# Shaping a minibinder for the lipoprotein carrier LolA

The starting design is a 63-residue helical minibinder directed at LolA, the outer membrane lipoprotein carrier protein of Paraglaciecola. All structures and binding effects here are computed predictions, however plausible, and none has been measured.

Target sequence: MKYLWLLVFVPFLYSAQSSAQPFTQFDVVALNQLTLSPGSLSGQFSQQKYLADFDMQLASSGEFDYTKNQSVNWHTLAPIENKITMTPQSITSVQGNTQVMHLQADSNPVVSVLSDIFFSVLTSQWQQLEVYFTLSGQIDDGQWQVVLIPKDSAISQAVSKIELQGDAYLRHLKFIENNGDYTDITFKDLRHE

Starting design: MSKKEELKKIYEEVLKNWEKEYMKYVEELKEKGTLSFATAFKLLNSFNVFYQIVKFKEKEALK

Predicted structure:
Amino acid sequence: MKYLWLLVFVPFLYSAQSSAQPFTQFDVVALNQLTLSPGSLSGQFSQQKYLADFDMQLASSGEFDYTKNQSVNWHTLAPIENKITMTPQSITSVQGNTQVMHLQADSNPVVSVLSDIFFSVLTSQWQQLEVYFTLSGQIDDGQWQVVLIPKDSAISQAVSKIELQGDAYLRHLKFIENNGDYTDITFKDLRHE
Amino acid sequence: MSKKEELKKIYEEVLKNWEKEYMKYVEELKEKGTLSFATAFKLLNSFNVFYQIVKFKEKEALK
């Protein structure tokens, strides 16, 4: 229990000081030229989620598809099926055949923020991510690593840091939550049009 | 404790924790009419996580 609180504080110290150099305008331009921002993207994912309250690691896998300005479908297939559909106007979660969550932007402004962040992370929309985060990291030999630190306390109350790695595509995503939870996602078999 | 009683205890414990998180969602909606980023983010995949925890603990109890 107390050991996990110490782990939560470590990300805040790193975030506050940011040991990686902040991106300049030139670095963002170079990053944009390296990464693809396609009209559609699909692929497979594998995920490891650490739950601090249970001291458990949960593995899951599935597939996703993205259509620019329209939707992301995040379809967990194993071990238990779930589908999250995000649009600029709504977020829906279906557990098996049961809708367990439905949020609309008209009554929940957070919907637009969540969807915008997910769209922007998946498709390397770096300038859009700068709306919500301070970006830092590096580019080396056609590969990149980016750290996102929330600018807004509303976001930082949930997510302390997001770590991204890739080439033309996002390949690895890790987000760290304030409660000591983290999620590690690896992408494969990516296709765009 | 029998296997059946152990599984019942696991279900009750996991359900209690899930109900606590769900009540934060309900209270936030009642008080503010909308969800914070933190609550919405946590709720986004929470039913799937709940079922995965139950399945993991069932597997351990049946060993």

The binder's second helix makes most of the contacts. Its F37, F41 and L44 rest against largely hydrophobic target surfaces, its K42 forms a salt bridge with target E177, and its V49 and Q52 meet target L58. In the preceding loop, binder T34 and L35 hydrogen-bond to target N108.

Each mutant carries two swaps in the binder and is compared with the working design, the best so far, which changes only when a mutant beats it.

## I53Y and F56M

What happens when two side chains late in the second helix change?

Result: The predicted effect is strongly negative. Binder I53 only grazes target M56 and binder F56 has no lasting contact, yet the mutant cannot be placed reliably. The old contacts do not explain this.

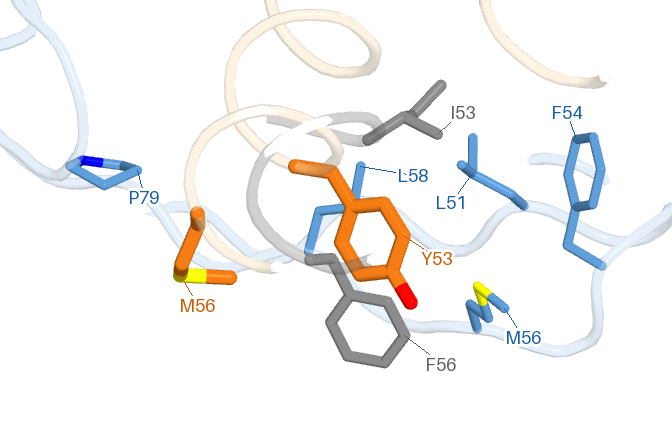
I53Y and F56M near target M56 and L58, with old side chains gray, new ones orange and target residues blue. In every panel, a dashed line is a polar contact in that particular model; the text follows the consensus of the predictions, so the two can differ.

## A40L and V49M

How do larger hydrophobic residues fare along the second helix?

Result: Predicted affinity is lower. Binder L40 extends alanine's contact with target V110 to V111 and L114, while M49 keeps valine's partners. However, binder L35, F37 and F41 each lose a contact, suggesting that the added bulk displaces neighbors.

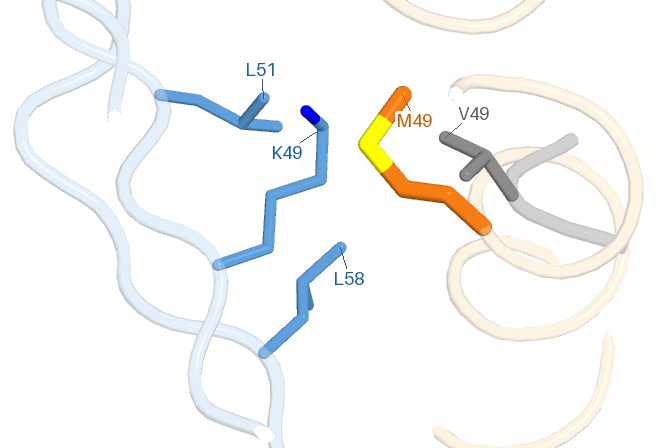
V49M beside target K49, L51 and L58.

## L44D and K57R

What follows from an acid in mid-helix and arginine near the end?

Result: The mutant is predicted to bind far more weakly. No dependable complex emerges. Binder L44 normally nestles among target I84, I91 and M101, where burying a charge would probably be costly. Binder K57 has no regular partner, although its swap cannot be cleared of blame.

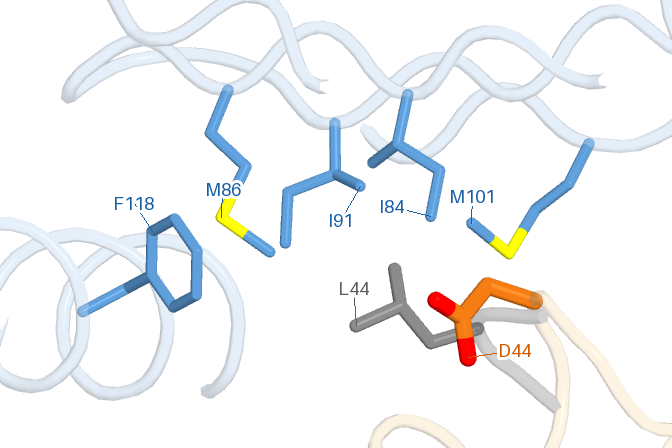
L44D among target I84, I91 and M101.

## L35E and Y51W

How does an acidic loop residue combine with a larger ring in the helix?

Result: Predicted affinity decreases sharply. Binder L35 ordinarily leans on target L103, and binder Y51 on target I80 and Q95. Glutamate may suit the leucine poorly, or tryptophan may crowd its site, but the mutant's placement is too uncertain to tell.

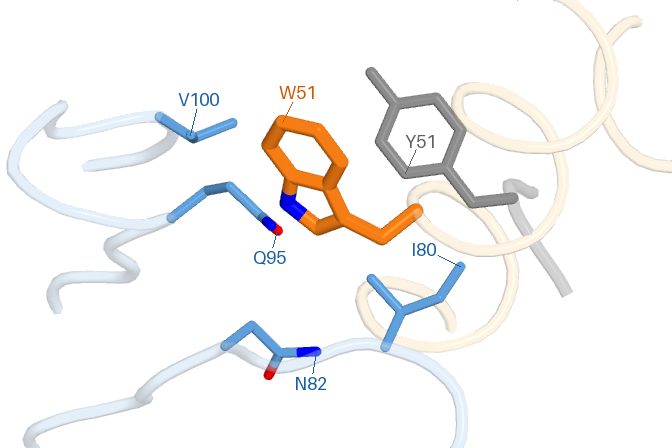
Y51W near target I80, Q95 and V100.

## K42M and F47W

What comes of removing a charge and enlarging a ring?

Result: The pair is predicted to be deleterious. Binder M42 gives up lysine's salt bridge to target E177 and finds no replacement. Binder W47 reaches only target V100, as phenylalanine does. Neither swap adds a partner, and either could cause the decline.

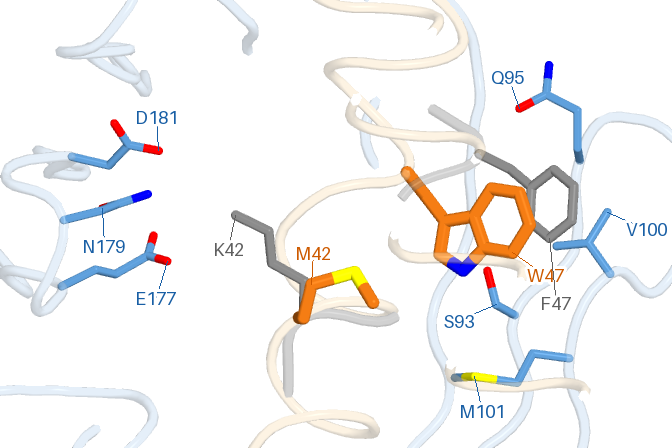
F47W and K42M with target V100, M101 and E177.

## L35F and I53V

How does an aromatic loop residue pair with a smaller helix residue?

Result: The predicted effect is negative. Binder F35 keeps its backbone hydrogen bond to target N108 but moves from L103 toward V110 and V111. Binder V53 loses isoleucine's faint contact with target M56. Binder A40, V49 and Q52 also shed contacts, perhaps reflecting a shifted helix.

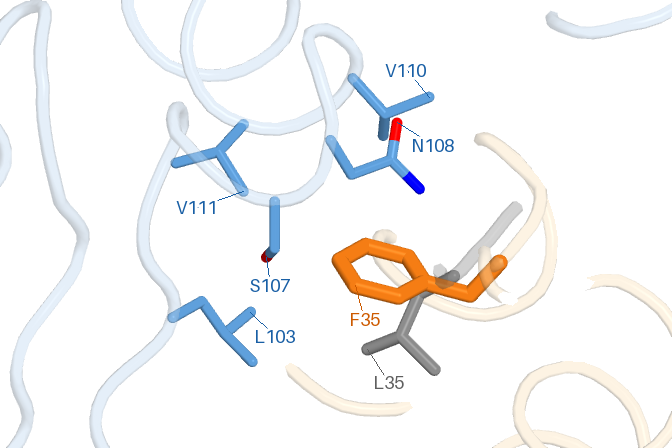
L35F among target L103, N108, V110 and V111.

## L44Y and I53M

What do tyrosine and methionine do in place of two branched residues?

Result: Predicted affinity is much lower. The binding geometry becomes uncertain. Tyrosine may be too bulky or polar for the hollow that target I84, I91 and M101 offer binder L44, though the swap at the marginal position 53 could contribute.

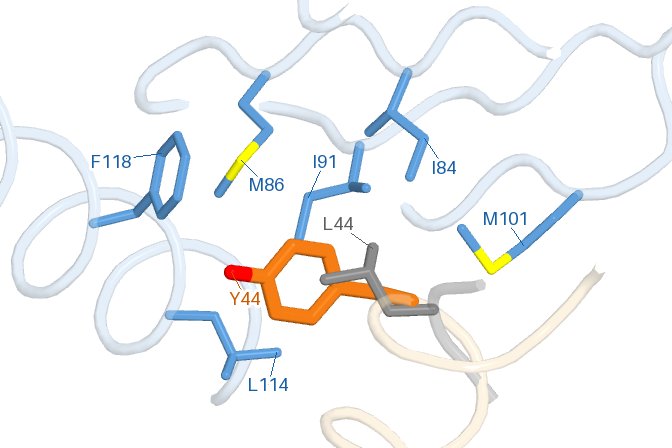
L44Y facing target I84, I91 and M101.

## K42S and N48T

How do two small hydroxyl-bearing side chains fare?

Result: This mutant is predicted to be highly deleterious. It has no trustworthy docked arrangement. Serine cannot reproduce binder K42's salt bridge with target E177, while binder N48 only brushes target I80. Both replacements are mediocre helix formers, which may matter more than those contacts.

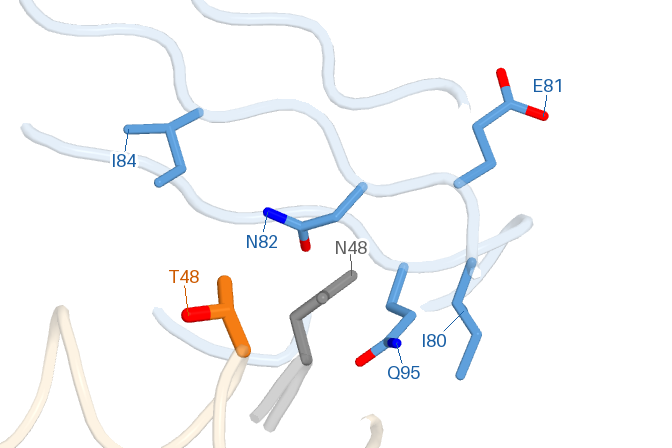
N48T near target I80, N82 and I84.

## F41H and F47Y

What happens when two phenylalanines become more polar rings?

Result: A large decrease in affinity is predicted. The model cannot settle on a binding mode. Binder F41 normally touches target L114, A158, V159, F175 and E177, a mostly greasy pocket that smaller histidine may fill poorly. The hydroxyl added at binder position 47, beside target V100, is not tested separately.

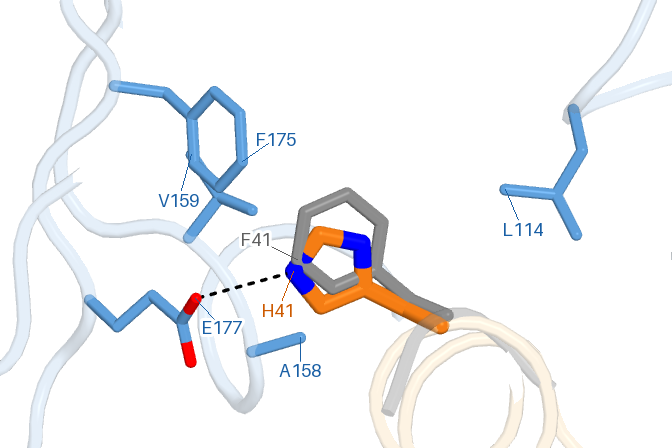
F41H with target L114, V159, F175 and E177.

## L35M and N45Q

What is the effect of longer side chains in the loop and helix?

Result: The mutant is predicted to bind more weakly. Binder M35 preserves leucine's contacts. Binder Q45, replacing an unengaged asparagine, hydrogen-bonds to target K49 and touches F175. These apparent gains do not account for the outcome.

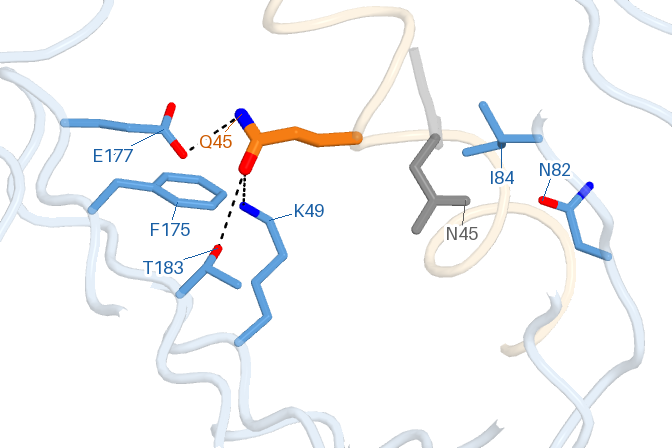
N45Q near target K49 and F175.

## L44Y and F47M

How does tyrosine at position 44 behave alongside a flexible neighbor?

Result: The predicted effect is very negative. No convincing complex forms, so it is unclear whether binder M47 keeps phenylalanine's contact with target V100. Two setbacks with different partners suggest that L44Y itself fits badly against target I84, I91 and M101.

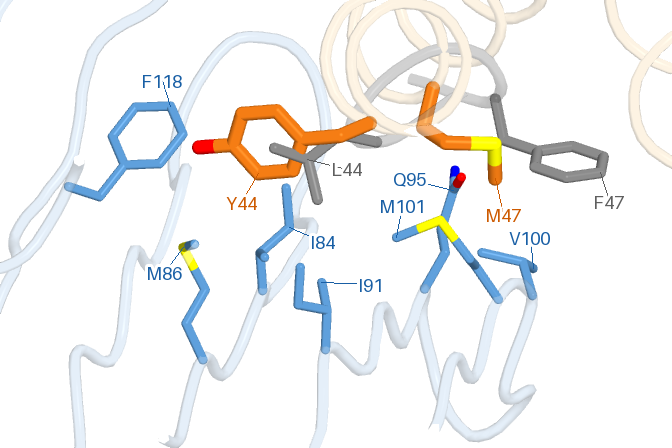
L44Y and F47M near target I84, I91, V100 and M101.

## K42R and F47L

What if one swap preserves charge and the other hydrophobicity?

Result: The pair is predicted to be roughly neutral. Binder R42 only skims target E177, and binder L47 trades a firm contact with target V100 for light ones with I84, S93, V100 and M101. Binder F37 gains target A154. The salt bridge thus seems dispensable.

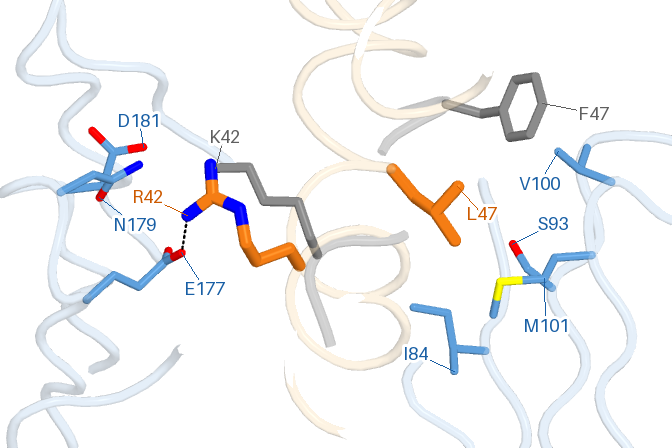
K42R and F47L with target E177, V100 and M101.

## F41Y and N48E

What do an added hydroxyl and an added acid do in the second helix?

Result: Predicted affinity increases. Binder Y41 stays against target A158 and V159 and hydrogen-bonds to E177, although contact with F175 and the binder K42 salt bridge disappear. Binder E48 replaces a glancing contact with target I80 by hydrogen bonds to target Q47 and S60.

Tyrosine plausibly keeps a large ring in the pocket while satisfying its acidic rim, and glutamate reaches farther than asparagine. Neither swap can take sole credit, and both enter the working design.

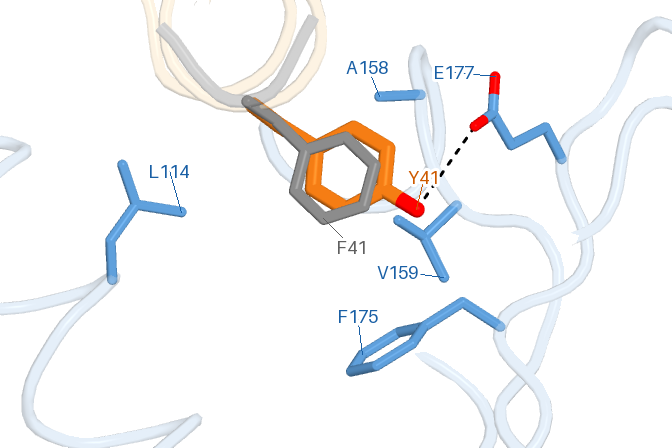
F41Y with target A158, V159 and E177.

## I53V and K55W

How does valine at position 53 fare with a nearby tryptophan?

Result: The mutant is predicted to bind more tightly. Binder V53 meets target L58, where isoleucine has no stable contact, and binder F56 joins it. Binder W55 covers target P79 as well as lysine's partner I80, a surface that should suit a broad ring. Binder Y51 shifts from target I80 and N82 to V100.

Since I53V also appears in a losing mutant, its value may depend on context. Both swaps join the working design.

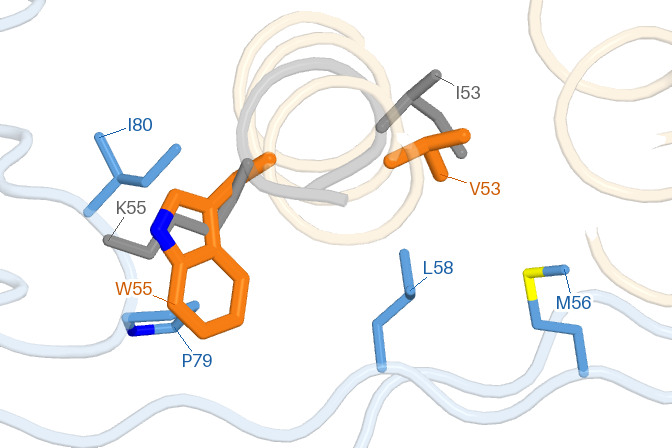
K55W and I53V beside target L58, P79 and I80.

## V14I and V49A

What happens when one valine grows and another shrinks?

Result: Predicted affinity falls steeply. Binder I14, in the first helix, keeps target F54 but exchanges M56 for L51. Binder A49 retains target K49 while losing L51 and L58, probably leaving a gap. New hydrogen bonds from binder N45 and E48 do not compensate.

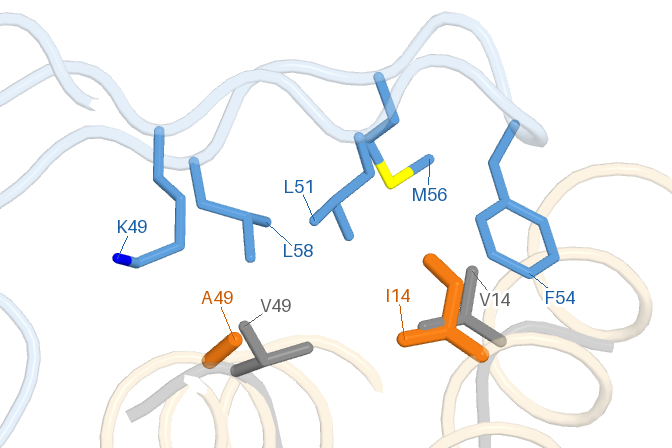
V14I and V49A around target L51, F54, M56 and L58.

## N17S and Q52I

What follows from replacing an amide in each helix?

Result: The swaps are predicted to be strongly deleterious. Binder S17 still touches target F54, but binder I52 keeps only P79 of glutamine's partners, losing target L58. Binder L44 also loses target I91, and binder E48 its bond to target S60, hinting at a wider disturbance.

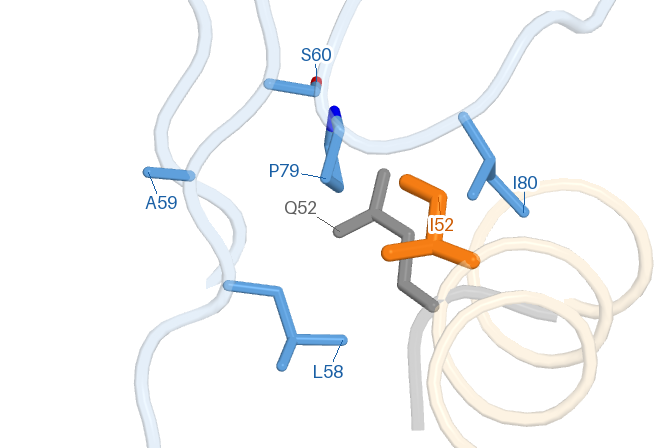
Q52I between target L58 and P79.

## V14I and F47V

How does isoleucine at position 14 combine with a smaller residue at 47?

Result: Predicted affinity decreases. Binder I14 again trades target M56 for L51. Binder V47 keeps target M101 but loses V100, and binder L44 slips off M101. Thinner packing may be responsible, though V14I is never tested alone.

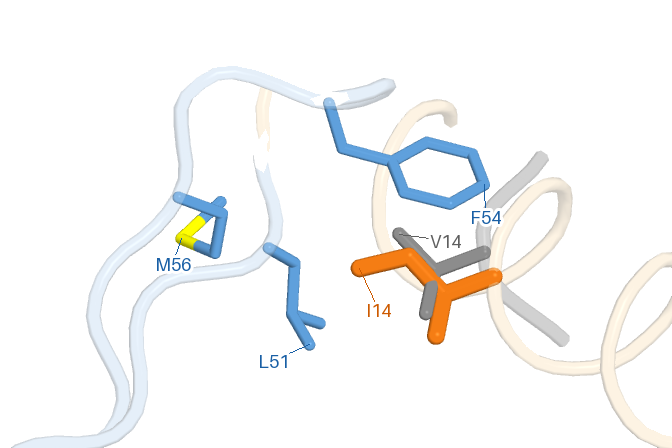
V14I near target L51, F54 and M56.

## What LolA asks of a binder

The best design carries F41Y, N48E, I53V and K55W. Its modelled interface is confident, and it is predicted to bind far more tightly than the starting design.

Final design: MSKKEELKKIYEEVLKNWEKEYMKYVEELKEKGTLSFATAYKLLNSFEVFYQVVWFKEKEALK

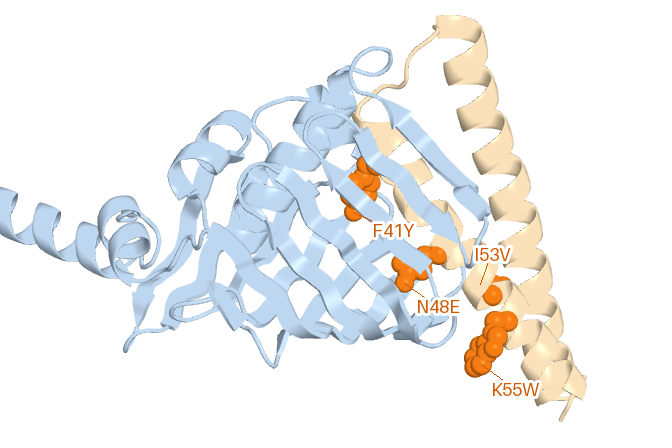
The final complex, with the target pale blue, the binder pale orange and the swapped side chains as orange spheres.

The predictions favor a hydrophobic second helix edged with polar contacts. Binder F37, never varied, fills the patch around target V110, L114 and I117. Position 41 suits a large ring, with tyrosine also bonding to target E177. Leucine at 44 fits target I84, I91 and M101, and valine at 49 spans target L51 and L58. Binder L35 anchors the loop, while binder V14 meets target F54 and M56.

They also favor, as pairs, binder Y41 with an E48 that reaches target Q47 and S60, and binder V53 with a W55 that covers target P79 and I80. The binder K42 salt bridge appears optional.

With the caution that every swap has a partner, the predictions argue against charge or tyrosine at binder position 44, histidine at 41, alanine at 49, isoleucine at 14 or 52, and extra bulk that gains contacts at its neighbors' expense.